The binder covered a surface of a Flammeovirga redoxin domain-containing protein made up of several loops, the edges of neighboring helices and a stretch near the N-terminus. All structures and outcomes here are model predictions, and experiments might show something different.

Target sequence: MKLYLFVFLFLTSLSITAQQLKKNGDNYEIKYKKKSKYPMGPELGSKIPIKENLKDIYGNTISISELESGITVLNFWFIGCKMCKMEEPNLKELSSYFSDNSNIKFVSICRSSSDLIHSYYAKYGEFGYKTVSVERPYVIDNFNIVGFPTQLYYVNGILKDKTSGAMNEEYHLEWMKNYLEKQIKENTL

Starting binder, an 86-residue minibinder: DALRRKHRQVIIAMLVDAGAEVEPDSEDPELASRAFAQMFSDDPEDVVAFIKEKYRELGLAELYDELEKEGMTPAQIFEYAKSVLQ

Each variant was built on the parent, the best design up to that point, and compared with it.

The first variant made K6A and V10I in the binder's first helix, where K6 grazed target D26 and Y28 and V10 grazed target I30. Predicted binding improved, and this became the parent. The pose shifted, with A6 resting against target Y28 and I10 still only brushing I30. A small nonpolar side chain may have fitted beside the ring better than lysine, though the two mutations were not separated.

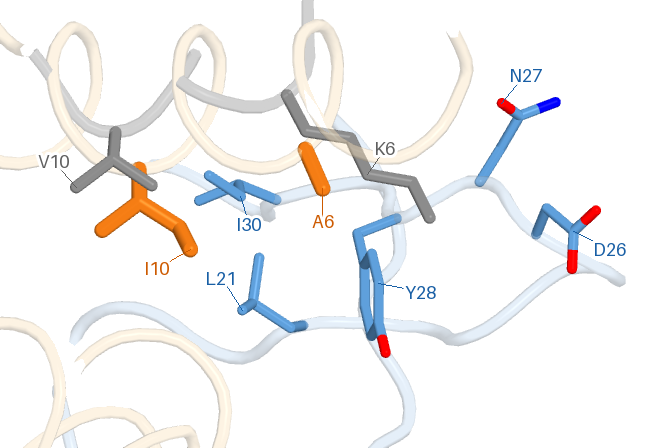
K6A and V10I near target D26, Y28 and I30, with old side chains gray, new ones orange and target residues blue. Each close-up shows one of several predicted models, with close polar atoms joined by dashes; some don't hold up in repeat predictions, and the text doesn't count them.

F40Y and F50Y added hydroxyls to binder loop residue F40, which lay against target F78, and third-helix F50, which met target F78 and R136. The variant was predicted to stick far worse than the parent and was dropped. The model could not place it reliably. Burying a hydroxyl without a partner may have been costly, but either site could have been responsible.

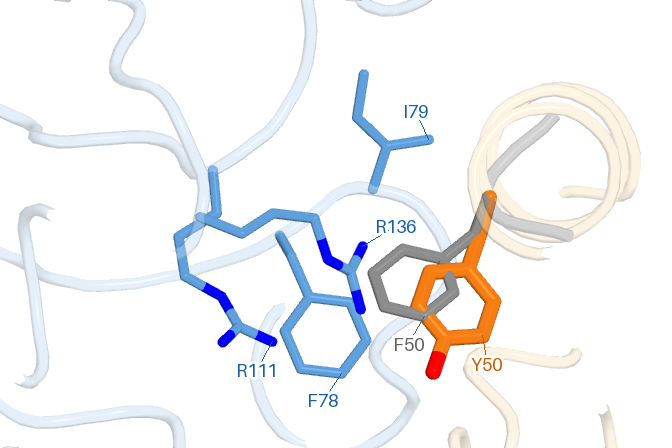
F50Y overlaid on the parent's pose, with target F78, I79, R111 and R136.

F40V shortened the same partner of target F78, while E62I replaced a fourth-helix residue with no lasting target contact. Computed binding deteriorated. In a shifted pose, V40 only skimmed target G80 and K82, I62 stayed clear, and binder L60 picked up target L3. Valine was probably too short to reach F78.

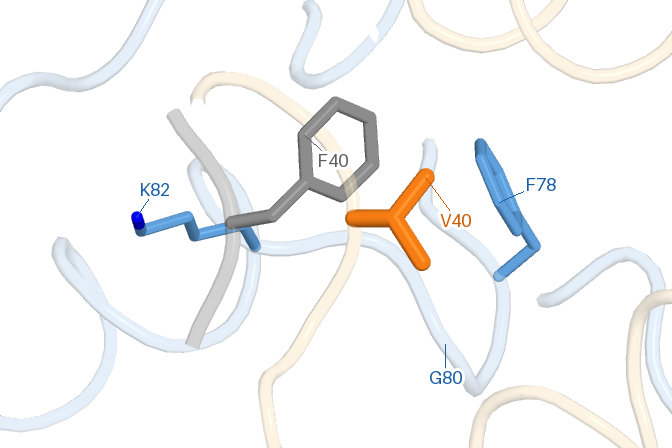
F40V with target F78, G80 and K82.

E23Y changed a binder loop residue that had no regular partner, and L60E a fourth-helix leucine lying on target L21. Per the model, the pair impaired recognition. Y23 brushed target Y32, E60 packed against and hydrogen-bonded to target Y28, and the first helix gained some packing. These contacts did not explain the loss, although a charge among nonpolar residues may have been unfavorable.

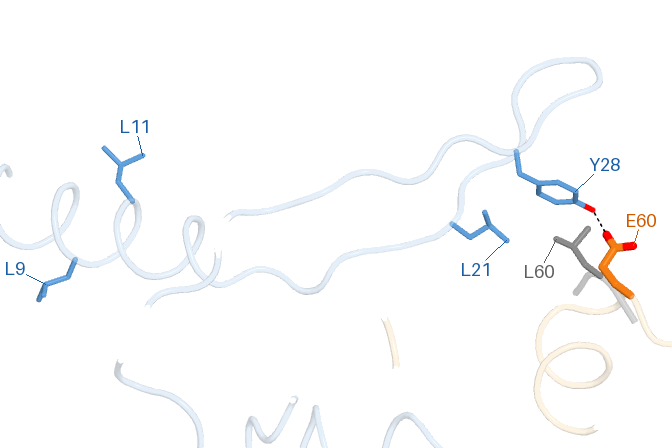
L60E with target L9, L11, L21 and Y28.

F40A, on its own, removed the ring that met target F78. It produced a large loss in predicted binding. The binder moved, and A40 settled against target G80 and K85, with a backbone hydrogen bond to G80. Binder F50 and E53 found new packing, but A18 left target F78, and D17 and A37 lost hydrogen bonds to target R111 and K82. Bulk at position 40 apparently kept the surrounding interface in register.

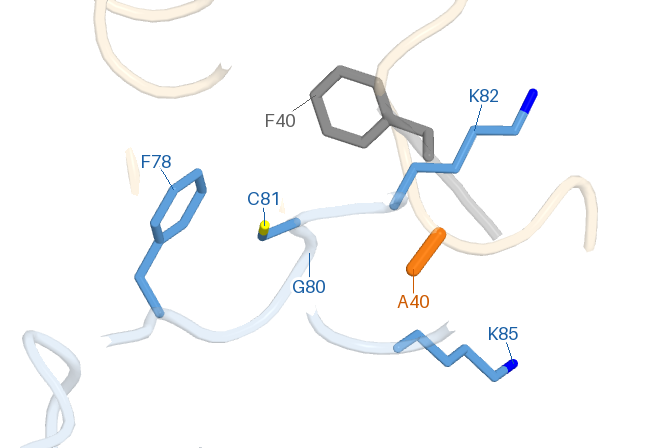
F40A with target F78, G80, K82 and K85.

E45Y and E53H replaced third-helix glutamates, E45 lightly touching target K123 and E53 leaning on target L116. With both included, the binder was expected to underperform the parent badly. Y45 took over L116 and H53 grazed target E135, while binder D46 lost its packing on target Y120 and Y124, and D17 its hydrogen bond to target R111. The new rings may have pushed the helix out of place.

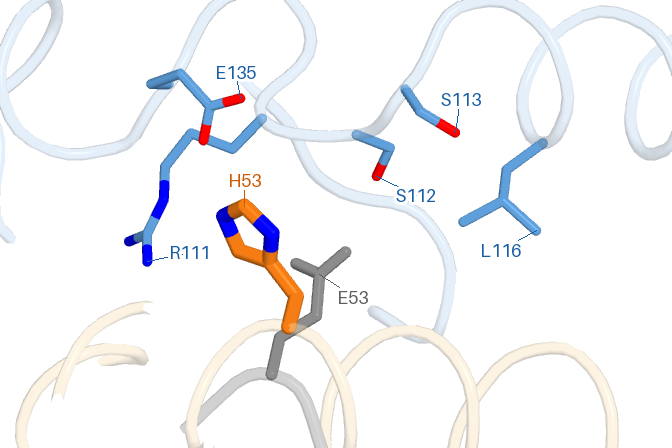
E53H with target S112, S113, L116 and E135.

Q9I altered a first-helix residue resting on target I30, and G59V a loop glycine without a steady contact. Modelled binding fell below the parent's. I9 spread across target L21, E29 and I30, while V59 found no partner. Broader packing therefore did not guarantee a gain; valine may have strained a turn that suited glycine.

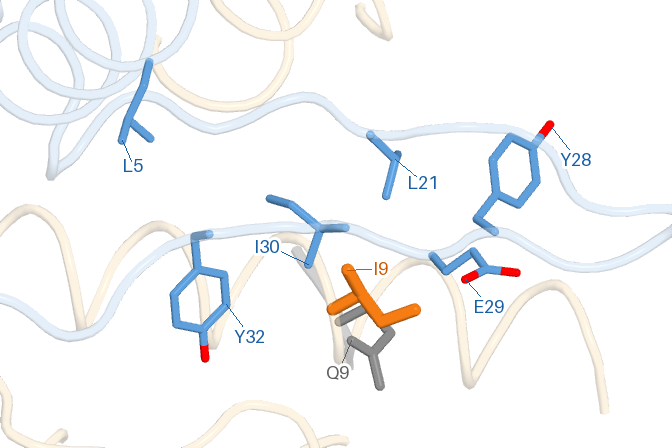
Q9I with target L21, E29 and I30.

F40Y, at the contact with target F78, was next paired with D46S. Third-helix D46 had packed against target I79, Y120 and Y124, formed a salt bridge with K123 and hydrogen-bonded to Y124. This binder was predicted to hold on far less well, and no trustworthy pose emerged. Serine could not have kept the salt bridge, a plausible cause, though the tyrosine may have contributed.

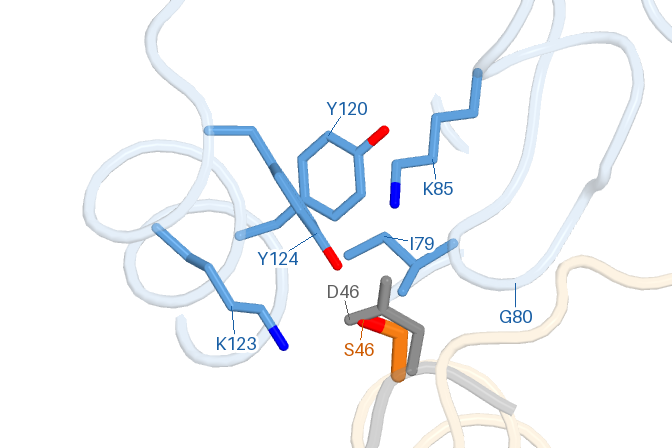
D46S overlaid on the parent's pose, with target I79, Y120, K123 and Y124.

D17Y replaced a first-helix aspartate that formed salt bridges with target R111 and R136 and a backbone hydrogen bond to R111. Predicted binding deteriorated sharply. Y17 packed against both arginines, but the pose shifted and binder K54 came close to the like-charged R111. This basic patch seemed to need a negative charge, for which a ring was no substitute.

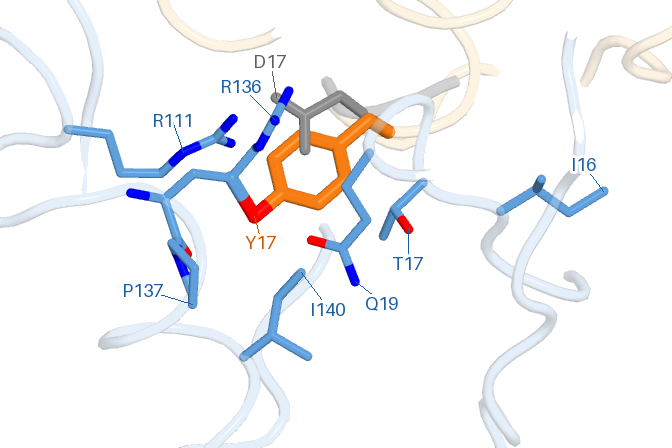
D17Y with target R111 and R136.

K54Q and L60A came together. Third-helix K54 had hydrogen-bonded to target Q19 while sitting near the positive R136, and L60 had lain on target L21. By the model's estimate, recognition was enhanced, and the variant became the parent. Q54 hydrogen-bonded to target R111, and A60 kept only a slight touch on L21. In the shifted pose, binder Q9 and G19 gained backbone hydrogen bonds to target Y32 and V146, and M39 reached target F78, although D17 lost its hydrogen bond to R111. Relief of charge repulsion was a likely reason, but neither mutation was tested alone.

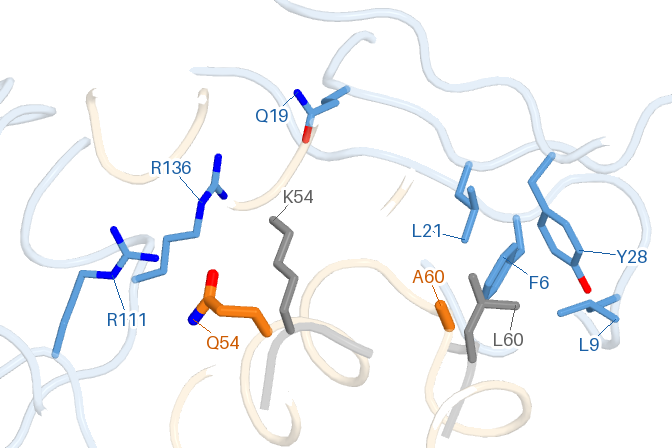
K54Q and L60A with target Q19, L21, R111 and R136.

Q9E changed the residue now hydrogen-bonded to target Y32, and F40Y again changed the partner of target F78. They produced essentially no net change in computed binding, and the parent was kept. E9 only brushed target I30 and Y32, while Y40 kept the packing on F78. Tyrosine was thus tolerated here, suggesting that F50Y and D46S drove the earlier losses, although the parent had since changed.

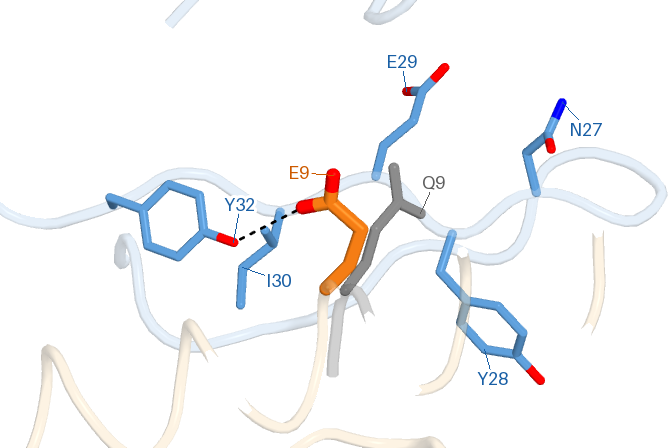
Q9E with target I30 and Y32.

S41P replaced a loop serine whose backbone hydrogen-bonded to that of target G80, and V47K a third-helix valine grazing the same glycine. The pair was expected to leave the binder far behind the parent. No dependable pose was found. Proline lacks an amide hydrogen and may have broken the backbone pairing, or lysine may have been repelled by nearby target K82 and K85.

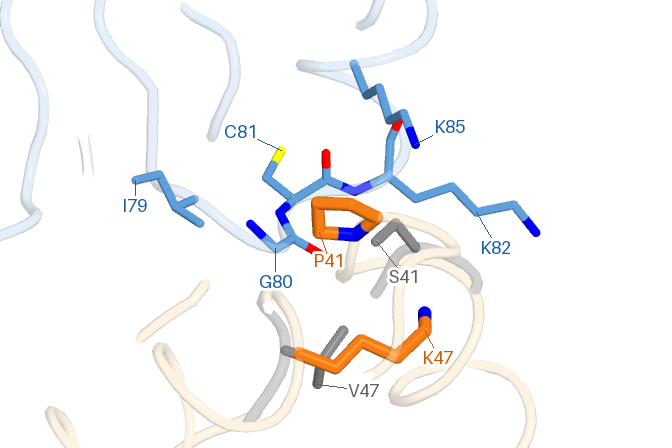
S41P and V47K overlaid on the parent's pose, with target G80, K82 and K85.

A13E enlarged a first-helix alanine resting on target Y32, and E57D shortened a third-helix glutamate that just reached target R136. Predicted binding declined. D57 formed a salt bridge with R136, but E13 left Y32 and merely grazed that arginine. As the pose moved, binder Q9 and P24 also lost Y32, and M39 lost target F78. A charge at position 13 probably cost more than the salt bridge and some new packing returned.

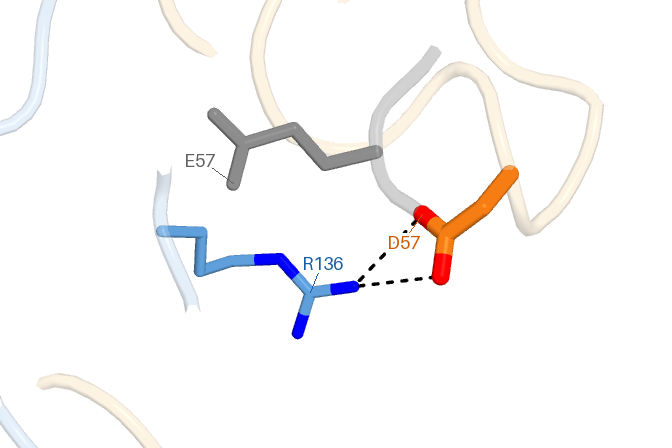
E57D with target R136, the old binder overlaid on the new pose.

F40M alone swapped the ring against target F78 for a flexible chain. This binder was predicted to stick better, and it became the parent. M40 kept the F78 contact in a shifted pose, binder S41 packed against target G80, and D17 hydrogen-bonded to target R111, while Q9 lost its bond to target Y32 and M39 left F78. Methionine presumably had the reach that alanine and valine lacked, and adapted more readily than a ring.

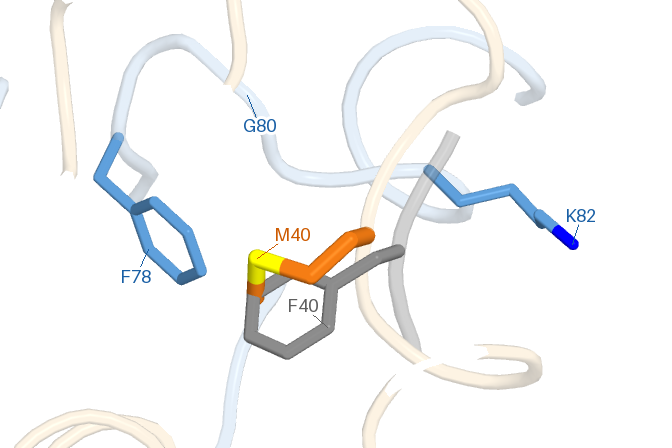
F40M with target F78, G80 and K82.

D46G removed the side chain that lay against target I79, Y120 and Y124 and made polar links to K123 and Y124. Modelled binding deteriorated severely, and the binder could not be positioned with confidence. This single mutation supported D46 as an anchor, though glycine may also have loosened the helix.

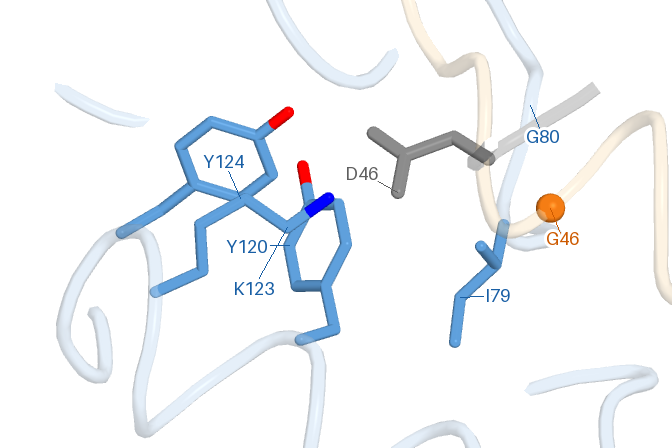
D46G overlaid on the parent's pose, with target I79, Y120, K123 and Y124.

A6V and E62I changed first- and fourth-helix residues, neither in steady contact with the target in this parent. Per the model, they greatly impaired recognition. V6 met target Y28 and I62 met target F6, but the pose shifted and binder E57 lost its packing on target R136. The greasier periphery may have drawn the binder into a poorer position, though the contacts did not account for so large a loss.

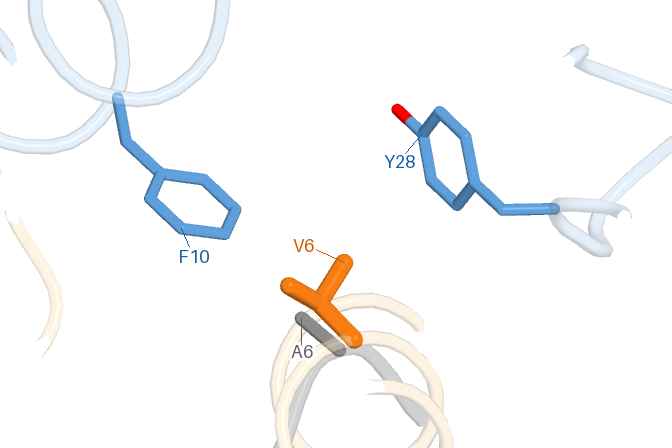
A6V with target F10 and Y28, the old binder overlaid on the new pose.

The best design carried K6A, V10I, F40M, K54Q and L60A. It was predicted to bind far better than the starting binder, with a confidently modelled interface.

Final binder: DALRRAHRQIIIAMLVDAGAEVEPDSEDPELASRAFAQMMSDDPEDVVAFIKEQYRELGAAELYDELEKEGMTPAQIFEYAKSVLQ

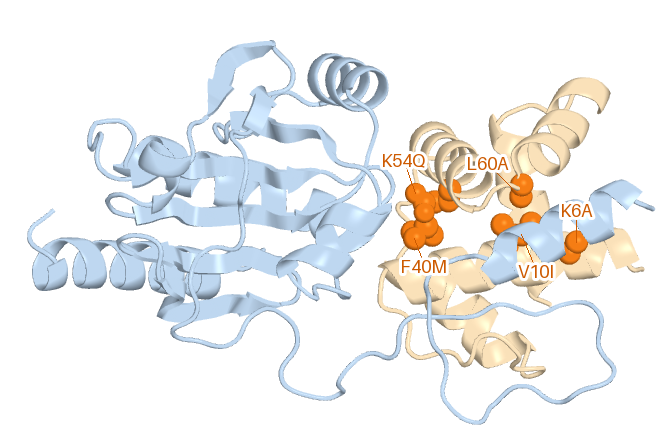
The final complex, with the target pale blue, the binder pale orange and side chains that differ from the start as orange spheres.

The predictions favored a nonpolar center flanked by acidic anchors. Target F78 wanted a large hydrophobic side chain at binder position 40, with methionine the best of those tried, supported by binder A18 and F50. Aspartate was favored at binder position 17, facing target R111 and R136, and at 46, facing target K123 and Y124. On evidence from paired mutations, the model also preferred neutral, polar glutamine at 54, glutamate at 53 beside target S113 and L116, alanine at 13 against target Y32, and a binder loop free to pair its backbone with target G80 and K82. The predictions argued against short side chains at 40, removing either anchoring aspartate and, less certainly, positive charge near the target's basic residues, tyrosine at 50, proline at 41 and hydrophobic additions at the periphery.